# Refining an antibody against a bacterial S24/S26 peptidase-domain protein

The target is a bacterial Peptidase S24/S26A/S26B/S26C domain-containing protein: MQVPERLAERAQFALRVRGDSMTEDQIEDGDLILIAPQASAANGEIVVALIDNEAATLKRLYHEGATVRLQPAHAALRPLRVPAAAVRLIGVVTAVLRQTRAR

The starting binder is an antibody Fv: VH: EVQLVESGAEVKKPGSSVKVSCKASGDTFSKETTSWVRQAPGQGLEWMGGILPILDLPNYAQKFQGRVTITADESTSTAYMELSSLRSEDTAVYYCARFIPIPSPGDVDPTYMVVWGQGTTVTVSS VL: QSALTQPASVSGSLGQSVTISCTGSSSDTFALNLLSWYQQHPGKAPNLMIYDTNRASGVSNRFSGSKSGNTASLTISGLQAEDEADYYCSSLLEGPTDVFGGGTKLTVL

Backbone model:
């Protein structure tokens, strides 16, 4: 689950996960995620992206020609399909961290 | 409310090293990034690097790569910044700051430097 | 040479408004709400004023933030003597060496 610092030579930054859209990929509300900034992602990568410069979304990304499918990992949530031009990819998730003890 | 208290002022000779401490109060030390920011006299703020203690994962600005070592001791909630091979231009105030998430619409909460230490003056003189 | 460009100084008279700009390298600079503004009085640590475009706790409503494209703005209305300080914008998306802009000295006339 971890990416050691000596393996990552580009700056990454941490965000805190809000909500439950990726719980079936073991990303829970309150988890820390590390983001590698990049402008593109391969199919199936977990990304942080903006749609029409709206609030950030955390989903798996799939290219479908002129459209992009943003796939939640939650049985009750439907994928979002949008024109590729409407998606601004900010980066990919490289690590997920969860505190295992209550405080 | 997190508070950050830094170690006292240091006077150093060129070629030596300095290690500044930043002790945190509160329960969130392990899961929030502590950053180091310096400011030479009359100059702007310069980010040096930071550490996410729970992962023992430091990250350094390219300018300081090779001279700075940032560590954390979870048992004392204390982060450390060590700068080696000191030069006169390393004379500065050294701040620690804590990146703290602030709730935001959407699927992720961004983090910001919400809490700052009081600053540690390091003077490098020949 | 920060990739976040701020004017070196601005000035304004008591009671007037002043705007401090911060221009990044790309349209992604202020994505994910990773923009912030800090105020620093002489001899003191910086203090978070604006996170993205929102006022931090306890910050006067005379301070407001906005962004459009690769430019962010901090506006201070009803200038008071205590507003004389250095102001820094910040974004984590400019890359590892350019977290802060170069800073802007505000002089209140």
């Amino acid at each position: 689950m971890q990416v050691p610092e000596r393996l990552a030579e580009r700056a990454q930054f941490a965000l805190r996960v809000r909500g439950d859209s990726m719980t079936e990929d073991q990303i829970e509300d309150g988890d820390l995620i590390l983001i590698a900034p990049q402008a593109s992602a391969a199919n199936g990568e977990i990304v942080v992206a903006l749609i029409d410069n709206e609030a950030a979304t955390l989903k798996r990304l799939y290219h479908e020609g002129a459209t992009v499918r943003l796939q939640p990992a939650h049985a009750a949530l439907r994928p979002l399909r949008v024109p590729a031009a409407a998606v601004r990819l900010i980066g990919v998730v490289t690590a997920v961290l969860r505190q295992t003890r209550a405080r | 409310e997190v508070q950050l208290v830094e170690s006292g002022a240091e006077v150093k000779k060129p070629g030596s090293s300095v290690k500044v401490s930043c002790k945190a109060s509160g329960d969130t030390f392990s899961k929030e990034t502590t950053s180091w920011v310096r400011q030479a006299p009359g100059q702007g703020l310069e980010w040096m690097g930071g550490i996410l203690p729970i992962l023992d994962l430091p990250n350094y600005a390219q300018k300081f790569q090779g001279r700075v070592t940032i560590t954390a001791d979870e048992s004392t909630s204390t982060a450390y910044m060590e700068l080696s091979s000191l030069r006169s231009e390393d004379t500065a105030v050294y701040y620690c700051a804590r990146f703290i998430p602030i709730p935001s619409p959407g699927d992720v909460d961004p983090t910001y430097m919400v809490v700052w230490g009081q600053g540690t003056t390091v003077t490098v003189s020949s | 040479q920060s990739a976040l460009t701020q004017p070196a100084s601005v000035s304004g008279s008591l009671g007037q408004s002043v705007t401090i700009s911060c221009t990044g390298s790309s349209s992604d600079t202020f994505a994910l709400n990773l923009l912030s503004w800090y105020q620093q009085h002489p001899g003191k640590a910086p203090n978070l004023m604006i996170y993205d475009t929102n006022r931090a706790s306890g910050v006067s409503n005379r301070f407001s933030g906005s962004k459009s494209g690769n430019t962010a703005s901090l506006t201070i209305s009803g200038l008071q003597a205590e507003d004389e300080a250095d102001y820094y914008c910040s974004s984590l998306l400019e890359g590892p060496t350019d977290v802060f802009g170069g800073g802007t000295k505000l002089t209140v006339l």

Binder residues are marked HC (heavy chain) or LC (light chain), and unmarked residues belong to the target. Numbering is sequential along each chain and follows no antibody scheme.

The site combines hydrophobic strand residues, including F13, L15, V48 and I90, with basic R16, R18, K59 and R88. At the start, CDR-H3 runs alongside R16 and R18, CDR-H2 covers L32, L34 and L97, and the light chain gathers around F13 and I90.

All structures and binding outcomes here come from a model, and none is measured. Each mutant is compared with the reference, the best design so far, which is initially the starting antibody.

## 1. HC V108D and HC D109M

This mutant pairs HC V108D with HC D109M in CDR-H3, and the predicted effect is strongly negative. In the reference, the valine rests against L15 and V48, while the aspartate forms salt bridges with R16 and R18. The mutant cannot be placed reliably on the target, so its contacts are unknown. Putting a charge in a hydrophobic patch and removing one beside arginines could both contribute.

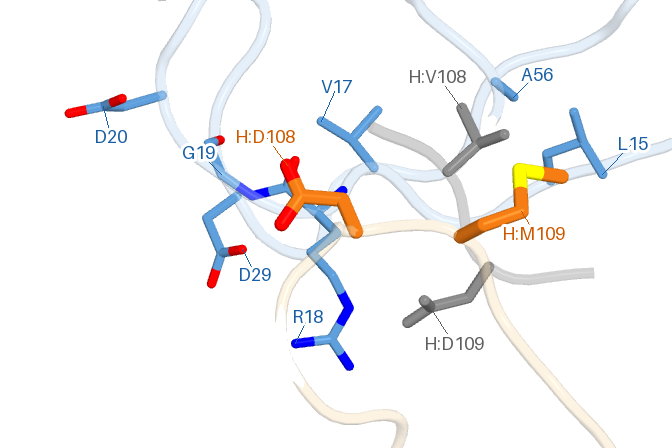
HC V108D and HC D109M are overlaid on the reference pose, with old side chains gray, new ones orange, and target residues including L15, R18 and A56 blue. In every panel, a dashed line is a polar contact in that particular model; the text goes by what most predictions agree on, which may be fewer bonds.

## 2. HC G106S

The CDR-H3 replacement HC G106S has a negative predicted effect. Glycine only grazes R18, A55 and A56, whereas serine sits against A56. Closer contact need not help: glycine allows backbone shapes that other residues resist, and the loop may depend on that freedom.

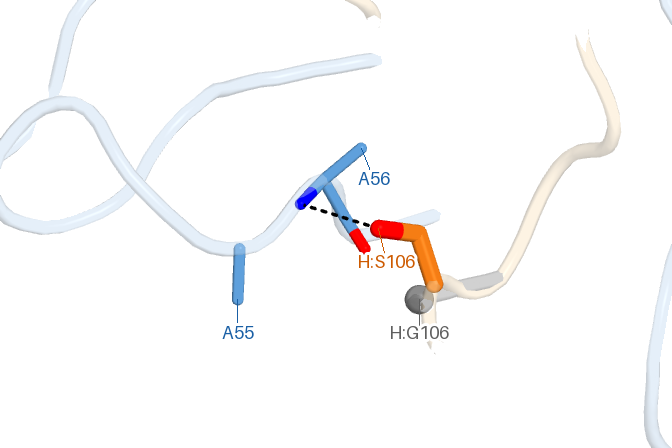
HC G106S is shown with target A55 and A56.

## 3. HC P101E

For HC P101E, also in CDR-H3, the predicted effect is negative. Glutamate keeps the proline's contact with R16 and adds a salt bridge, but HC D109 loses its own bridge to that arginine. Meanwhile, HC I54 leaves L97 and HC L55 meets L34. The new charge pair seems merely to displace an old one, perhaps at the cost of proline's rigidity.

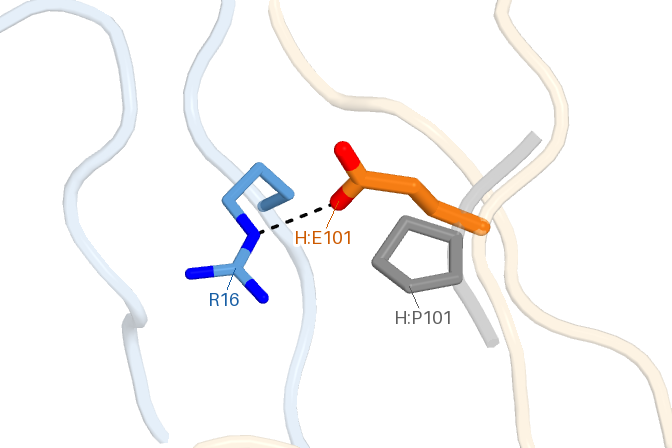
HC P101E appears beside target R16.

## 4. LC D28W

In CDR-L1, LC D28W leaves predicted binding about the same. The aspartate's salt bridge to R88 gives way to a glancing tryptophan contact, and the backbone of LC S27 loses its hydrogen bond to R88. These polar links apparently add little, as often happens where water competes for them. The reference stays.

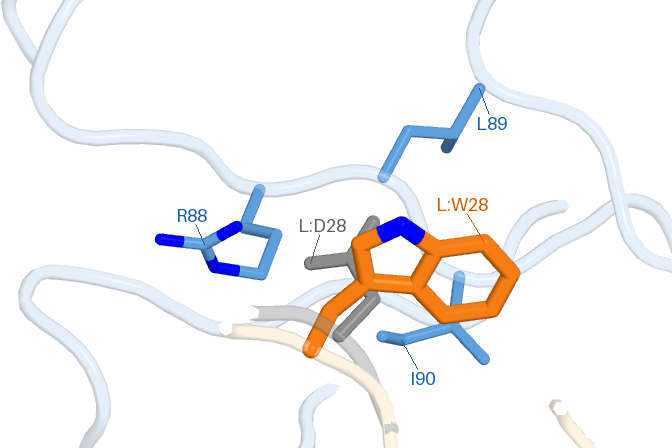
LC D28W is drawn with target R88, L89 and I90.

## 5. HC D27K and HC D109K

Two charge reversals, HC D27K in CDR-H1 and HC D109K in CDR-H3, give a negative predicted effect. The first removes only a faint contact with R103. The second keeps the backbone hydrogen bond to R16 but trades salt bridges with R16 and R18 for simple packing. New backbone hydrogen bonds from HC K31 to R16 and HC G106 to R18 do not compensate. Lysine beside arginines is the likelier problem, though this pair cannot establish that.

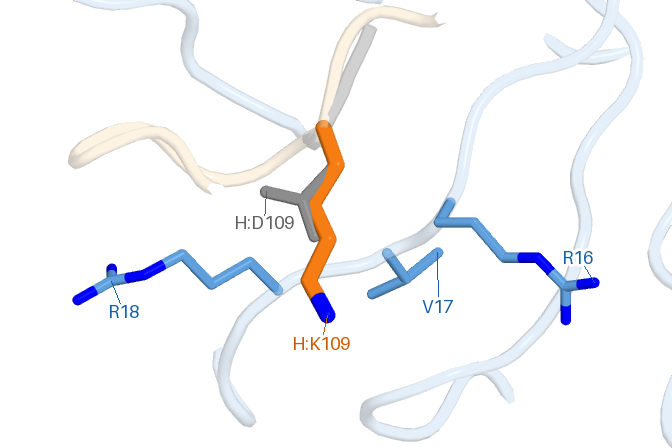
HC D109K is shown alongside target R16, V17 and R18.

## 6. HC V108M and LC D28Q

With HC V108M in CDR-H3 and LC D28Q in CDR-L1, the predicted effect is negative. Methionine retains L15 and V48 and reaches A56, but neighboring HC D107 loses its hydrogen bonds to A56 and T57. Glutamine lies against R88 without a salt bridge. Since mutant 4 tolerates losing that bridge, the longer methionine probably does the harm by unsettling its loop.

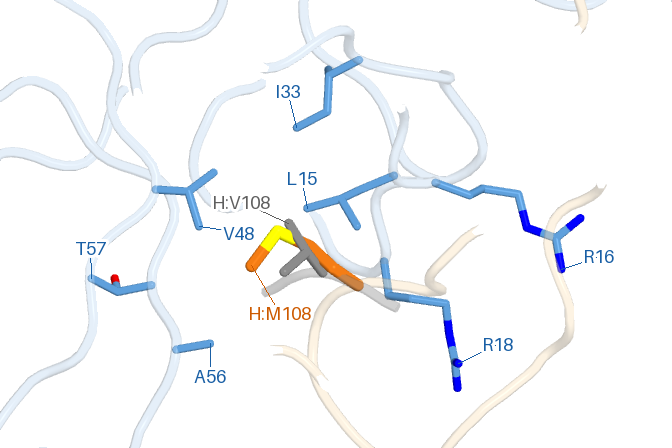
HC V108M appears among target residues including L15, V48, A56 and T57.

## 7. HC D109K

On its own, HC D109K has a negative predicted effect. Lysine again keeps the backbone bond to R16 and lies against R16 and R18 without salt bridges. Contacts with L97 and I90 are also lost elsewhere. This replacement could therefore account for mutant 5, plausibly because it brings like charges together.

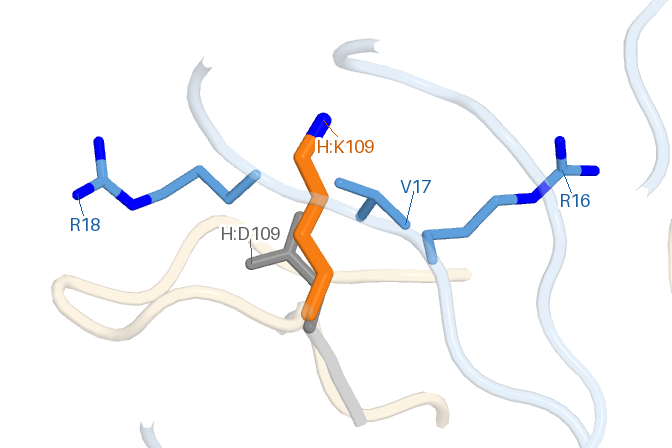
Target R16, V17 and R18 are drawn around HC D109K.

## 8. HC P101M and HC S104I

Combining HC P101M and HC S104I in CDR-H3 yields a negative predicted effect. Methionine extends beyond R16 to A14, L15 and L32, and isoleucine preserves the serine's backbone bond to R18. However, LC A31 and LC L93 both lose I90. Together with mutant 3, this suggests that the proline helps shape the loop, although the isoleucine may share the blame.

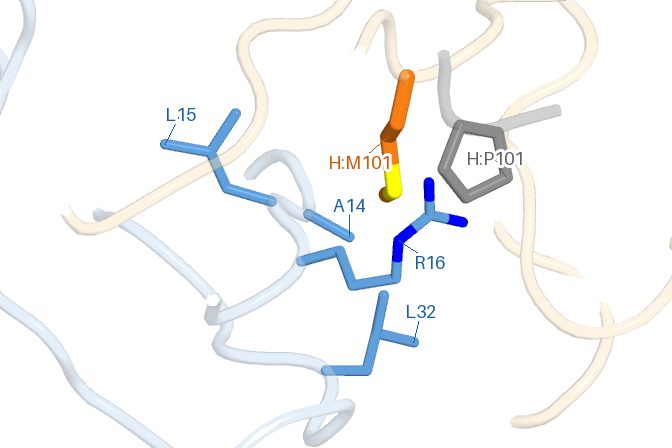
HC P101M is shown with target A14, L15, R16 and L32.

## 9. HC L57K and LC L93Q

With HC L57K in CDR-H2 and LC L93Q in CDR-L3, the predicted effect is positive. HC L57 contacts L34, whereas the lysine lies against A8 and E9, an acidic neighbor that may suit it. LC L93 contacts F13 and I90, whereas the glutamine only brushes P37.

The whole antibody shifts, bringing LC F30 onto P37, Q38 and A39 and breaking the salt bridges from HC D109 to R16 and LC D28 to R88. The benefit may lie in this new seating, and neither replacement can be credited alone. Both enter the reference.

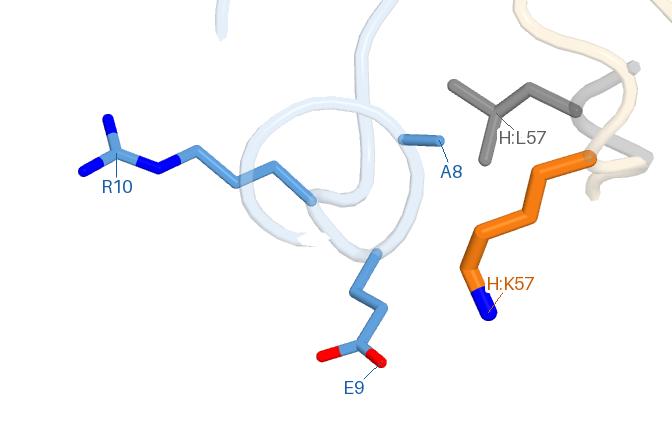
HC L57K is shown near target A8, E9 and R10, with the earlier binder overlaid on the mutant's pose.

## 10. LC D98W

The CDR-L3 replacement LC D98W has a positive predicted effect. Neither side chain touches the target consistently in this comparison, so direct contacts do not explain the result. Elsewhere, HC V108 gains L58 and HC T111 gains L15, while LC F30 loses A39 and I90. Tryptophan may act by adjusting how CDR-H3 sits. This mutant becomes the reference.

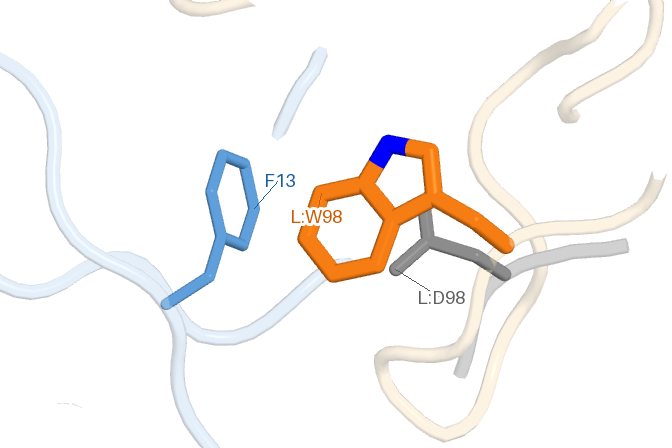
LC D98W is drawn with target F13.

## 11. HC S104N and LC F30L

Together, HC S104N in CDR-H3 and LC F30L in CDR-L1 produce a negative predicted effect. Asparagine keeps the backbone bond to R18 and adds a hydrogen bond to the A56 backbone. Leucine still meets P37 and Q38, and further contacts appear with S21 and N53. These changes leave the decline unexplained, though leucine might cover the target loop less well than an aromatic ring.

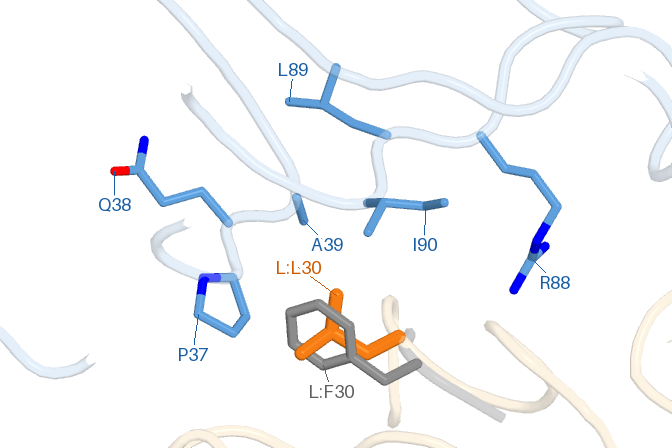
LC F30L appears with target residues including P37, Q38, A39 and I90.

## 12. HC D107L

For HC D107L in CDR-H3, the predicted effect is strongly negative. The aspartate hydrogen-bonds to T57 and the L58 backbone and forms a salt bridge with K59. Leucine keeps the backbone pairing with R18 and A56 and still touches T57, but cannot make those side-chain bonds. The two residues are similar in shape, so the carboxylate is probably what matters.

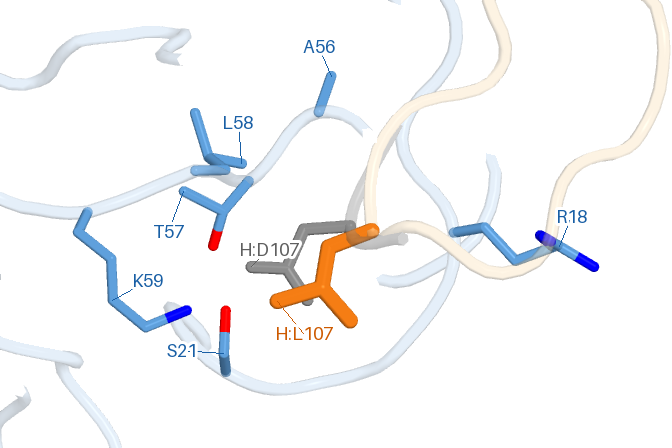
HC D107L is shown among target R18, S21, A56, T57, L58 and K59.

## 13. HC P110L and LC P96A

Replacing two prolines, through HC P110L in CDR-H3 and LC P96A in CDR-L3, gives a positive predicted effect. Where HC P110 only skims L15, leucine settles against L15 and A56. The alanine keeps A11, Q12 and P37 but gives up F13, which HC T111 now reaches. HC P105 also gains A55, while HC P101 leaves R16. Fuller hydrophobic coverage is a plausible reason, although the two contributions cannot be separated. Both replacements are carried forward.

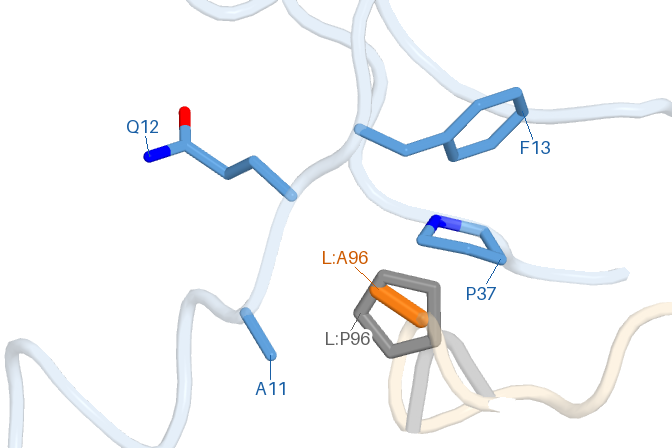
LC P96A is drawn with target A11, Q12, F13 and P37.

## 14. HC S104G and LC N33D

The pairing of HC S104G in CDR-H3 with LC N33D in CDR-L1 is predicted to be neutral. Glycine retains the backbone bond to R18, which needs no side chain. Aspartate stays against I90 and exchanges the asparagine's hydrogen bonds to R88 and the L89 backbone for a salt bridge with R88. The trade may be roughly even, and the reference is unchanged.

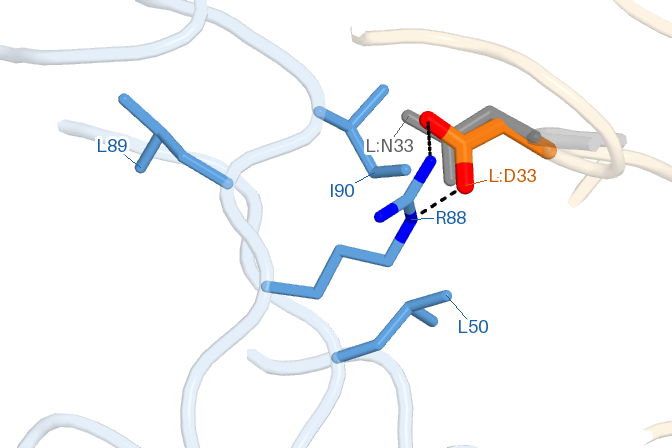
LC N33D appears beside target L50, R88, L89 and I90.

## 15. LC E94V

Predicted binding hardly moves with LC E94V in CDR-L3. Glutamate makes only marginal contact with P37, Q38 and A39, and valine is similarly loose against P37 and Q38. This position seems too peripheral for the lost charge to matter. The replacement is not kept.

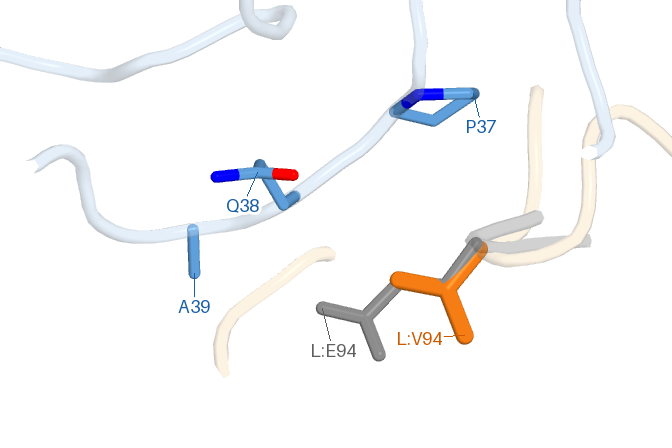
LC E94V is shown with target P37, Q38 and A39.

## 16. HC L52N and HC I54V

In CDR-H2, HC L52N and HC I54V together have no clear predicted effect. The leucine grazes A14 and L34, and the asparagine only A14. Valine swaps the isoleucine's faint touch on L97 for packing against L32, while HC T111 loses F13. These modest changes may offset each other, and the reference stands.

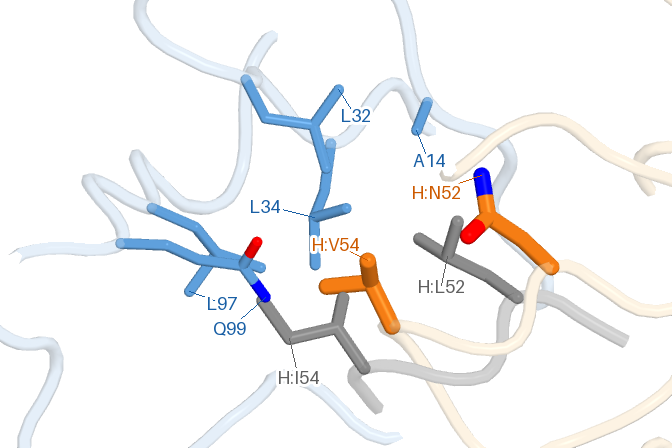
HC L52N and HC I54V are drawn with target A14, L32, L34, L97 and Q99.

## 17. HC G106P and HC D107L

The adjacent CDR-H3 replacements HC G106P and HC D107L have a negative predicted effect. Proline rests on A55, which glycine only brushes. Leucine again forfeits the aspartate's bonds to T57, L58 and K59, and here also the backbone bond to A56. HC S104 loses its bond to R18. The missing carboxylate is a likely cause. The penalty is milder than in mutant 12, but the reference differs, so this does not show that proline helps.

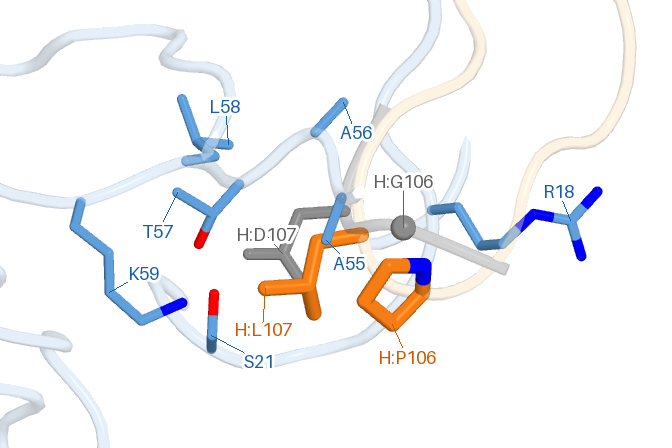
HC G106P and HC D107L appear with target R18, S21 and A55 through K59.

## The resulting design

The best design is mutant 13, which carries HC L57K, HC P110L, LC L93Q, LC P96A and LC D98W. Relative to the start, their combined predicted effect is strongly positive, and the interface is modelled with confidence.

Its sequence is: VH: EVQLVESGAEVKKPGSSVKVSCKASGDTFSKETTSWVRQAPGQGLEWMGGILPILDKPNYAQKFQGRVTITADESTSTAYMELSSLRSEDTAVYYCARFIPIPSPGDVDLTYMVVWGQGTTVTVSS VL: QSALTQPASVSGSLGQSVTISCTGSSSDTFALNLLSWYQQHPGKAPNLMIYDTNRASGVSNRFSGSKSGNTASLTISGLQAEDEADYYCSSLQEGATWVFGGGTKLTVL

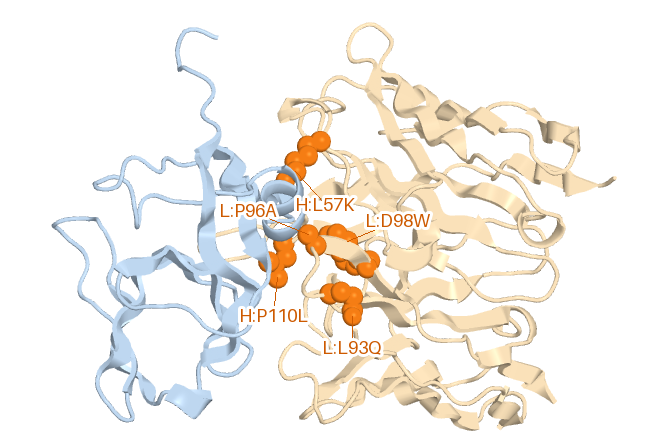
The whole complex shows the target in pale blue and the binder in pale orange, with side chains that differ from the start as orange spheres.

## What this target wants from a binder

The predictions favor a CDR-H3 that pairs its backbone with R16, R18 and A56 and offers acids to the basic residues nearby. Aspartate at HC 107 engages T57, L58 and K59, and aspartate at HC 109 pairs with R18. Around them, compact HC V108, HC L110 and HC T111 cover the hydrophobic surface centered on L15. Glycine at HC 106 and proline at HC 101 are preferred, probably for loop shape.

On the light chain, the favored design places nonpolar LC F30, LC L34, LC L92 and LC A96 over the surface formed by F13, P37 and I90. Tryptophan is preferred to aspartate at LC 98 and touches F13 in the final model. Polar HC K57 and LC Q93 are favored as a pair. LC 28, LC 33, LC 94, HC 52 and HC 54 appear more permissive.

The predictions argue against leucine at HC 107, positive charge at HC 109 and, less directly, charge or extra length at HC 108. They also caution against adding a contact that disturbs its neighbors, since several mutants gain local interactions and still fall in predicted binding.